A binder at this site faces a mixed chemical problem. The target, an Actinomycetes transposase or possibly one domain of it, presents a flexible-looking stretch rich in arginine and lysine, next to a hydrophobic patch bordered by acidic residues. An antibody Fv has to accommodate positive charge, negative charge and greasy surface all at once.

The target sequence is: MESMGKTKHRRPRRSFTPEFKAEIVGLCRRGDRSIGQVAKDFELTGTVVRDWVKQARVTRASATG

The starting heavy and light chains are: VH: EVKLVESGGGLVKPGGSLKLSCAASGFYFRYFEMSWVRQTADKRLEWVASIDDDGKASYSGSVKGRFTISRDIARNILYLQMSSLRSEDTAMYYCARHHLQEFFFLHWGQGTLVTVSS VL: DVVVTQTPLSLPVSLGDQASISCRSSEVVVDDDGDINIEWYLQKPGQSPKLLIYKASNRYPGVPDRFSGSGSGTDFTLKISRVEAEDLGVYYCFDSLDDDPKFGGGTKLEIK

Predicted structure:
Amino acid sequence: MESMGKTKHRRPRRSFTPEFKAEIVGLCRRGDRSIGQVAKDFELTGTVVRDWVKQARVTRASATG
Amino acid sequence: EVKLVESGGGLVKPGGSLKLSCAASGFYFRYFEMSWVRQTADKRLEWVASIDDDGKASYSGSVKGRFTISRDIARNILYLQMSSLRSEDTAMYYCARHHLQEFFFLHWGQGTLVTVSS
Amino acid sequence: DVVVTQTPLSLPVSLGDQASISCRSSEVVVDDDGDINIEWYLQKPGQSPKLLIYKASNRYPGVPDRFSGSGSGTDFTLKISRVEAEDLGVYYCFDSLDDDPKFGGGTKLEIK
């Protein structure tokens, strides 16, 4: 028997898949919207979106072989 | 700016059907879970149905088997097909958009009234 | 099925009073990540509901700091330290954890 209060399995949260991140980065690049505006549109922080943009540049550079 | 506009409410007899629509704009519709939430005349709120970003539907026990939530991603429209309507289904029906990851409602429309009466 | 009970149903106040609203869920609201899945909404007259508090105690951005949420187990409280006219309306707690999530019955905050 548990000695503490019970917990319940929460329904799955959306995960940030590579496909979702690529879509967000694409919106910044195509680009009539700043990183800040895209972050606001998705209720993300500017830091998160900026990190994804930076990571996509690293990934693209690695893949262009 | 997120905007949600419900339509399709009206007067319907018990046992009847009605299809509600919610026109969505100001956000990337495909990526957000959305719900229908209703408010009865005594001001009680009840979650009715949700559809997640993969298109998976879920329903409250009070409407399961009678209502179907669906969406048209190309047109940014959320739907609620209501069948086998009962007087207890009389309510203001709100379209609501969730937080990106969590099950709570950040943006609500103005509602559309459904009255089920003889 | 989960039952969410709010008390009181009606809370008459004078402007500047402290207000306190209770919410109890019949089932556990803590998920396996340790998060407390209780939200608070305010519906002002003639408007749709708006989120105030998520995960029991976090104010949503833009919500004044006179609103605070607290609680543990199955018992939760929303407090308003100094009621203003814009705070009047119906307050709802919401158990967002269950597969069939439930709102409380509402608490009407009104001028006495």

Numbering runs sequentially along each chain, with no antibody scheme applied. Binder residues are marked heavy or light, and all others belong to the target. Every structure and binding outcome here is a computer prediction, not a measurement. Each step mutates the parent, meaning the best design so far.

Q: Does heavy Y28R leave predicted binding unchanged?

A: No, predicted binding goes down. Heavy Tyr28, in CDR-H1, rests against Leu27 and Phe42 of the hydrophobic patch. Arginine replaces that flat ring with a flexible, charged chain, probably a poor cover for such a surface. The variant cannot be placed reliably on the target, so its contacts are unknown. The parent stays.

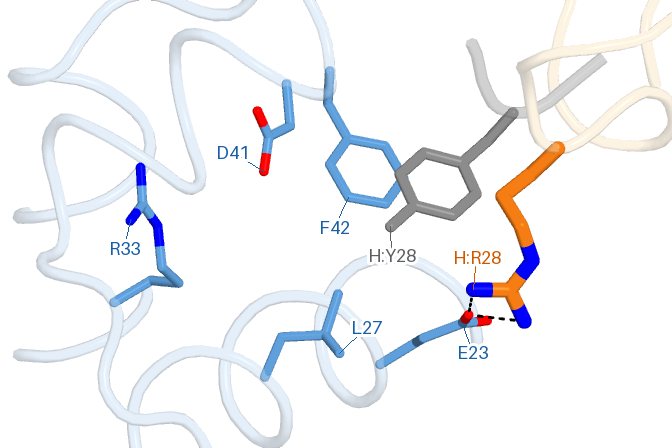
Heavy Y28R is shown near Leu27 and Phe42, with the old side chain gray, the new one orange and target residues blue. Throughout, dashed lines are the polar contacts of just the one model drawn; the discussion ignores those that don't recur across predictions.

Q: How would you rate light Y60I as a modification to predicted binding?

A: Neutral, most likely. Light Tyr60, by CDR-L2, only grazes Glu43, and isoleucine makes no lasting contact with the target. There seems to be little to lose at this edge of the interface. The mutation is not kept.

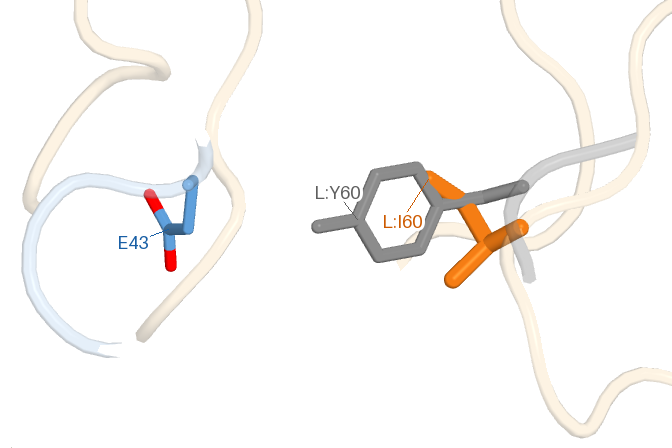
Light Y60I is shown with the target's Glu43.

Q: Could you tell me whether the heavy Y31N variant is predicted to lose or gain affinity relative to the parent?

A: It loses a great deal of predicted affinity. Heavy Tyr31, in CDR-H1, lies against Phe20, Glu23 and Phe42, hydrogen-bonds to Glu23, and uses its backbone to bond with Arg14. Tyrosine suits a spot where oily and acidic surfaces meet, since it offers both a ring and a hydroxyl. Asparagine is probably too short and polar to do both jobs. No dependable pose emerges, and the parent stays.

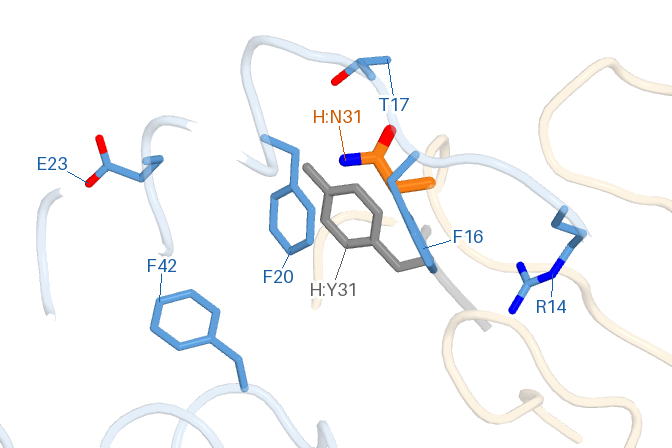
Heavy Y31N is shown among Arg14, Phe20, Glu23 and Phe42.

Q: Would heavy F32L + heavy F103Y + light D32F be preferred over the parent for engaging the target?

A: No, the parent is predicted to bind far better. In it, heavy Phe32 touches Phe42, heavy Phe103 in CDR-H3 leans on Arg11, and light Asp32 in CDR-L1 hydrogen-bonds to His9 and pairs backbones with Lys8. The mutations remove one ring, add a hydroxyl to another and put a bulky hydrophobe beside the basic stretch. With three changes and an uncertain pose, none can be singled out. All are dropped.

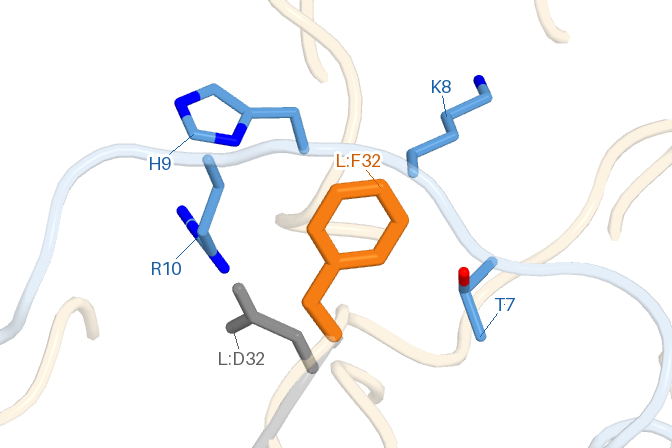
Light D32F is shown beside Thr7, Lys8, His9 and Arg10.

Q: Does heavy Y28R + R97S + H107F raise predicted binding?

A: It doesn't; it lowers it. Besides losing the ring at heavy position 28, this variant gives up two polar partners of Glu43: the salt bridge from heavy Arg97 and the hydrogen bond from heavy His107. Its placement is unresolved. Since Y28R is unfavorable by itself, the step says little about the two CDR-H3 mutations, and the parent stays.

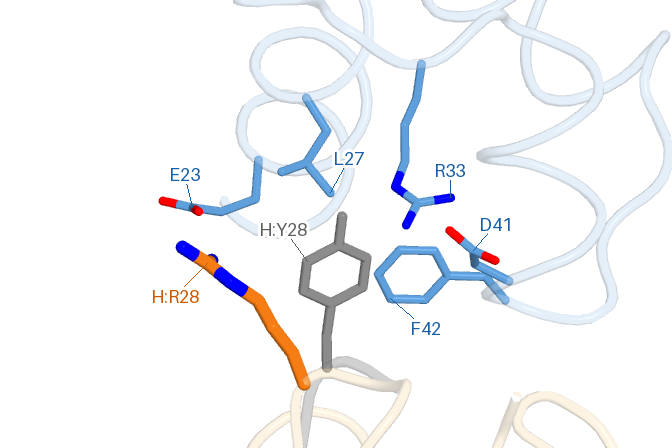
Heavy Y28R is shown near Leu27 and Phe42, with the variant laid onto the parent's pose.

Q: Does heavy F103L + light D32S + light L97A weaken or strengthen predicted binding?

A: It strengthens it greatly. Heavy Phe103 touches only Arg11, whereas leucine lies along Arg11, Pro12 and Arg13, whose hydrocarbon portions suit an aliphatic side chain. Light Leu97, in CDR-L3, rests on Lys8 and Arg10, while alanine instead makes a backbone-to-backbone hydrogen bond with Arg11. Light Ser32 gives up the aspartate's bonds to Lys8 and His9.

Elsewhere, heavy Glu33 gains a salt bridge to Arg11, and heavy Gln101 gains contact with Arg13 and a backbone pairing with Arg14. Salt bridges disappear between light Glu27 and Lys8, and from light Asp33 and Asp35 to Arg13. Smaller side chains may let the basic stretch settle more closely, though no single mutation can take the credit. This variant becomes the parent.

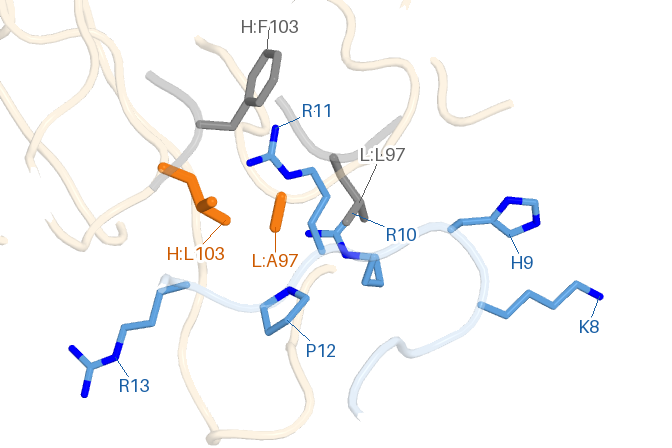
Light L97A and heavy F103L are shown along the target from Lys8 to Arg13.

Q: Is predicted binding unchanged by heavy H98N + light D98F + light P101Q?

A: No, it goes down. Heavy position 98 has no stable target contact with either residue. Light Asp98, in CDR-L3, trades its salt bridge to Arg10 for a phenylalanine lying against Lys8 and Arg10, and light Gln101 reaches Arg11 with a hydrogen bond that proline lacks. The light chain adds other contacts to Lys8 and Arg10, but light Asp31 and Asp95 lose their bridges to Arg10, and heavy Leu103 leaves Pro12. The new contacts apparently fail to repay those losses. The parent stays.

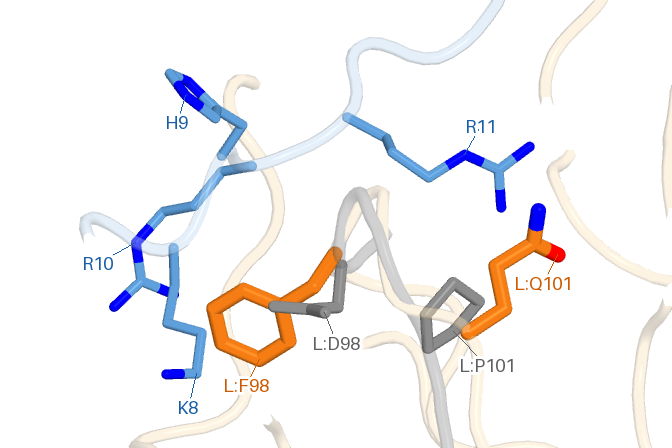
Light D98F and P101Q are shown with Lys8, His9, Arg10 and Arg11.

Q: How does heavy L100G rate for predicted binding?

A: Very harmful, most likely. Heavy Leu100, in CDR-H3, nestles among Phe16, Phe20, Phe42 and Leu44 while its backbone bonds to Arg14. Glycine has no side chain to fill that hydrophobic pocket, and it may also loosen the loop. The complex no longer takes a well-defined shape, and the parent stays.

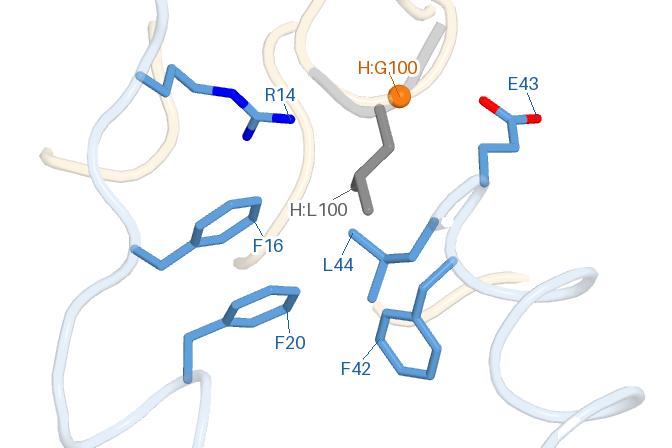
Heavy L100G is shown among Phe16, Phe20, Phe42 and Leu44.

Q: Is light D98F on its own expected to lose or gain affinity relative to the parent?

A: It loses predicted affinity. The phenylalanine touches Lys8, but the aspartate's salt bridge to Arg10 is gone, as is the one from light Asp95. A new backbone hydrogen bond from light Val30 to Arg10 and a restored bridge from light Asp35 to Arg13 seem not to compensate. This mutation could account for the drop in the earlier triple, and it suggests that Arg10 prefers acidic neighbors. It is dropped.

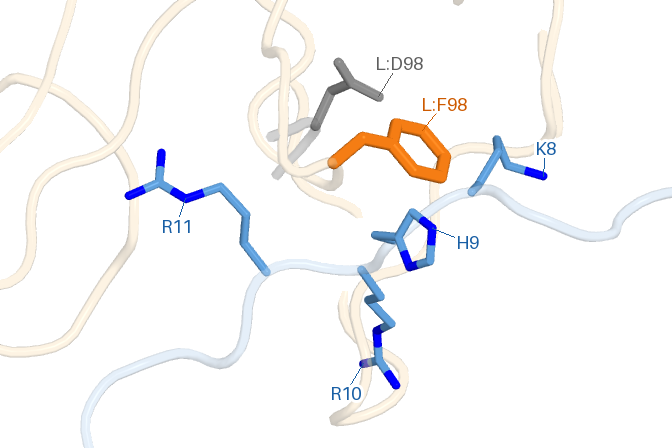
Light D98F is shown beside Lys8, His9, Arg10 and Arg11.

Q: Would heavy Y28F + Q101N + L103V be preferred over the parent for engaging the target?

A: No, the parent binds far better in the prediction. Each mutation trims a contact residue. Heavy Tyr28 now meets Leu27, Asp41 and Phe42 and hydrogen-bonds to Arg33, a bond that phenylalanine's side chain cannot make. Heavy Gln101 runs along Arg13, Arg14 and Phe16, and heavy Leu103 spans Arg11 to Arg13. Shorter replacements may fall short of these partners, but the pose is too uncertain to tell. None is kept.

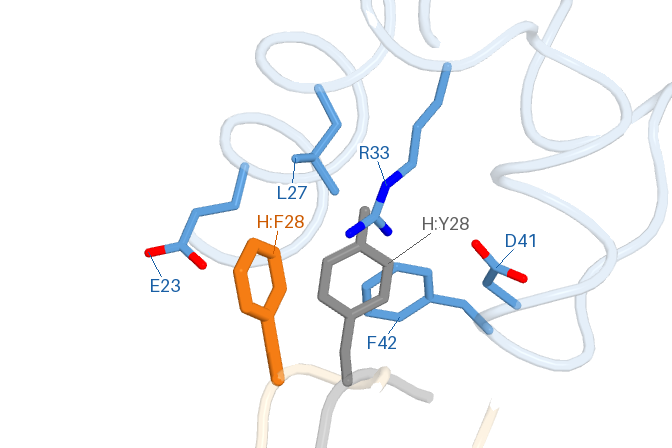
Heavy Y28F is shown with Leu27, Arg33, Asp41 and Phe42.

Q: Does heavy A57T + L100P + E102Y raise predicted binding?

A: It doesn't; it lowers it sharply. Heavy Ala57, in CDR-H2, has no regular target partner. Proline at heavy position 100 shortens the side chain in the pocket and constrains the backbone, while tyrosine removes the charge that pairs heavy Glu102 with Arg13. Either could be costly, and no trustworthy pose is available to separate them. The parent stays.

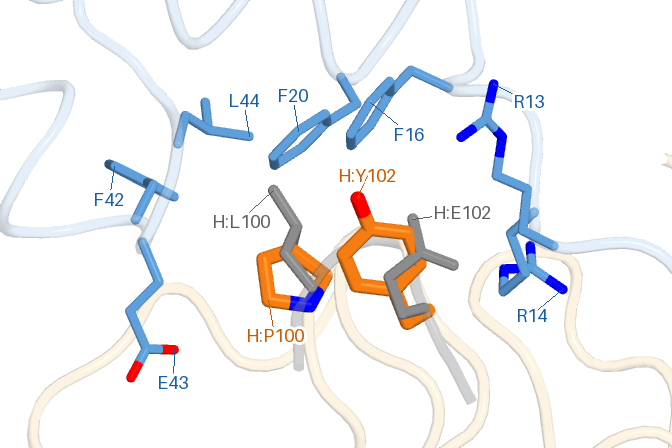
Heavy L100P and E102Y are shown with Arg13, Phe16, Phe20, Phe42 and Leu44.

Q: Does heavy R97H + heavy L100N + light D31W weaken or strengthen predicted binding?

A: It weakens it greatly. The parent's heavy Arg97 bridges to Glu43, and its light Asp31 bridges to Arg10. Histidine is shorter than arginine and mostly neutral, and tryptophan is bulky and uncharged. Asparagine, meanwhile, offers a polar amide to the hydrophobic pocket. All three are plausible liabilities, but their shares are unknown and the variant finds no settled position. It is dropped.

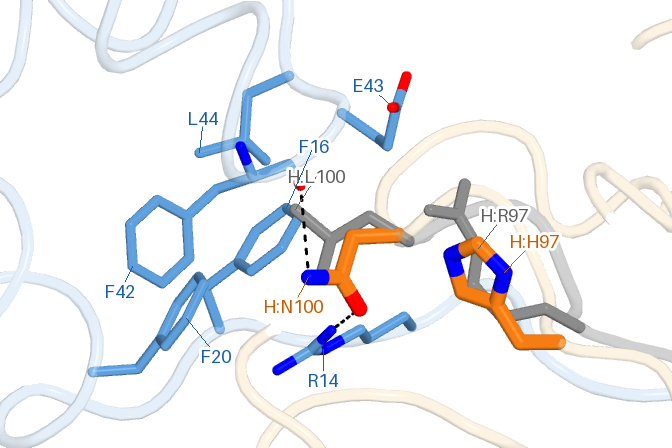
Heavy L100N and R97H are shown with Phe16, Phe20, Phe42, Glu43 and Leu44.

Q: Does heavy Q101T + heavy F105I + light S32D leave predicted binding unchanged?

A: No, predicted binding goes down steeply. Heavy Phe105 and light Ser32 have no persistent target contacts, whereas heavy Gln101 hydrogen-bonds to the Arg14 backbone through both its main chain and its side chain. The short, branched threonine is therefore a natural suspect. Still, the other two mutations could act on loop shape, and the pose is unreliable. The parent stays.

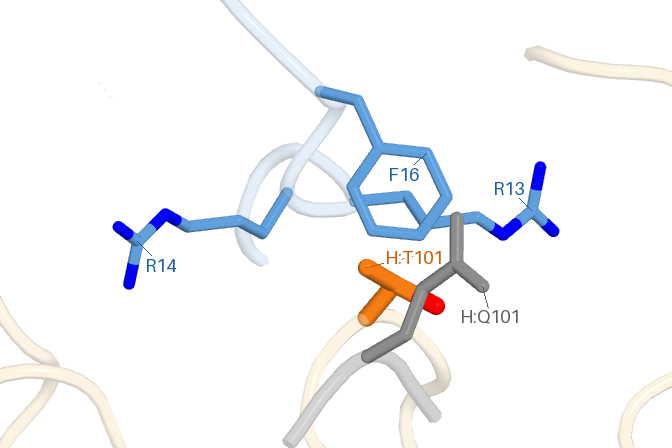
Heavy Q101T is shown beside Arg13, Arg14 and Phe16.

Q: How would you rate heavy L100I as a modification to predicted binding?

A: Beneficial, most likely. Isoleucine keeps leucine's contacts with Phe16, Phe20, Phe42 and Leu44 and the backbone bond to Arg14. It also touches Glu43 and adds a backbone hydrogen bond to it. Heavy His99 comes against Glu43 too, while heavy His107 loses its bond there. The same hydrophobic bulk, branched closer to the backbone, appears to seat the loop better. This variant becomes the parent.

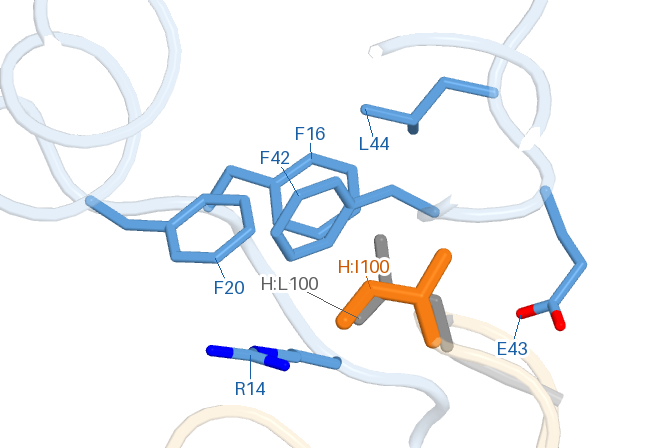
Heavy L100I is shown with Arg14, Phe16, Phe20, Phe42, Glu43 and Leu44.

Q: Could you tell me whether heavy Q101N alone is predicted to lose or gain affinity relative to the parent?

A: It loses much of its predicted affinity. Asparagine keeps the backbone pairing with Arg14 and still touches Arg14 and Phe16. Being one methylene shorter, however, it loses contact with Arg13 and the side-chain hydrogen bond to the Arg14 backbone. Heavy Ile100 also loses its hold on Glu43, although light Glu27 gains contact with Lys8. Glutamine's reach seems to matter, which fits the earlier asparagine and threonine variants. The parent stays.

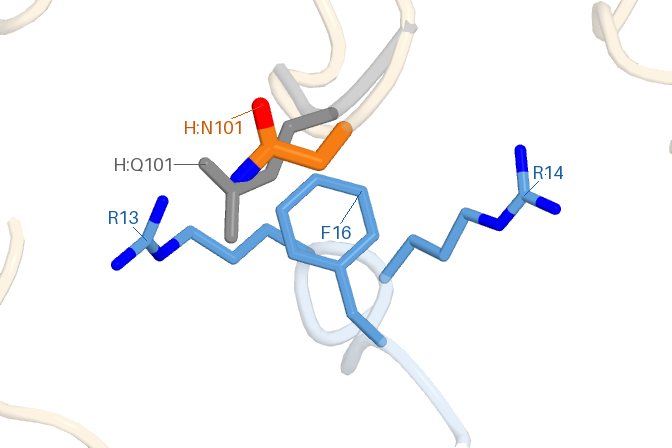
Heavy Q101N is shown with Arg13, Arg14 and Phe16.

The best design overall carries heavy L100I + F103L and light D32S + L97A. It is predicted to bind far better than the starting design, with a confidently modelled interface.

Its sequence is: VH: EVKLVESGGGLVKPGGSLKLSCAASGFYFRYFEMSWVRQTADKRLEWVASIDDDGKASYSGSVKGRFTISRDIARNILYLQMSSLRSEDTAMYYCARHHIQELFFLHWGQGTLVTVSS VL: DVVVTQTPLSLPVSLGDQASISCRSSEVVVDSDGDINIEWYLQKPGQSPKLLIYKASNRYPGVPDRFSGSGSGTDFTLKISRVEAEDLGVYYCFDSADDDPKFGGGTKLEIK

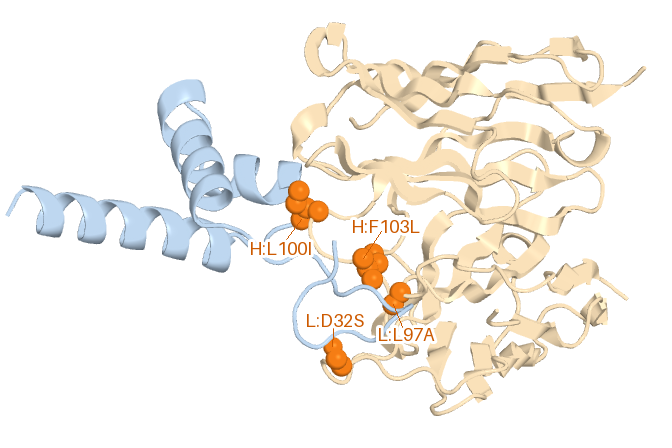
The final complex is shown with the target pale blue, the binder pale orange and the side chains that differ from the start as orange spheres.

The predictions favor a binder that fills the pocket of Phe16, Phe20, Phe42 and Leu44 with a branched hydrophobe at heavy position 100, isoleucine ahead of leucine. Next to it they favor glutamine at heavy 101, long enough to reach the Arg14 backbone, and tyrosines at heavy 28 and 31 to cover the hydrophobic patch and bond to its charged rim.

Along the basic stretch, they favor aspartate at light 98, which joins light Asp31 and Asp95 around Arg10. Heavy Leu103, light Ser32 and light Ala97 are supported as a set. The modelled interface also pairs heavy Glu33, Asp53 and Glu102 with Arg11, Arg14 and Arg13, and heavy Arg97 with Glu43, though none of these pairs is tested alone. The changes to avoid are emptying the pocket, shortening heavy Gln101, swapping the two tyrosines for charged or small polar residues, and trading the acid at light 98 for an aromatic ring.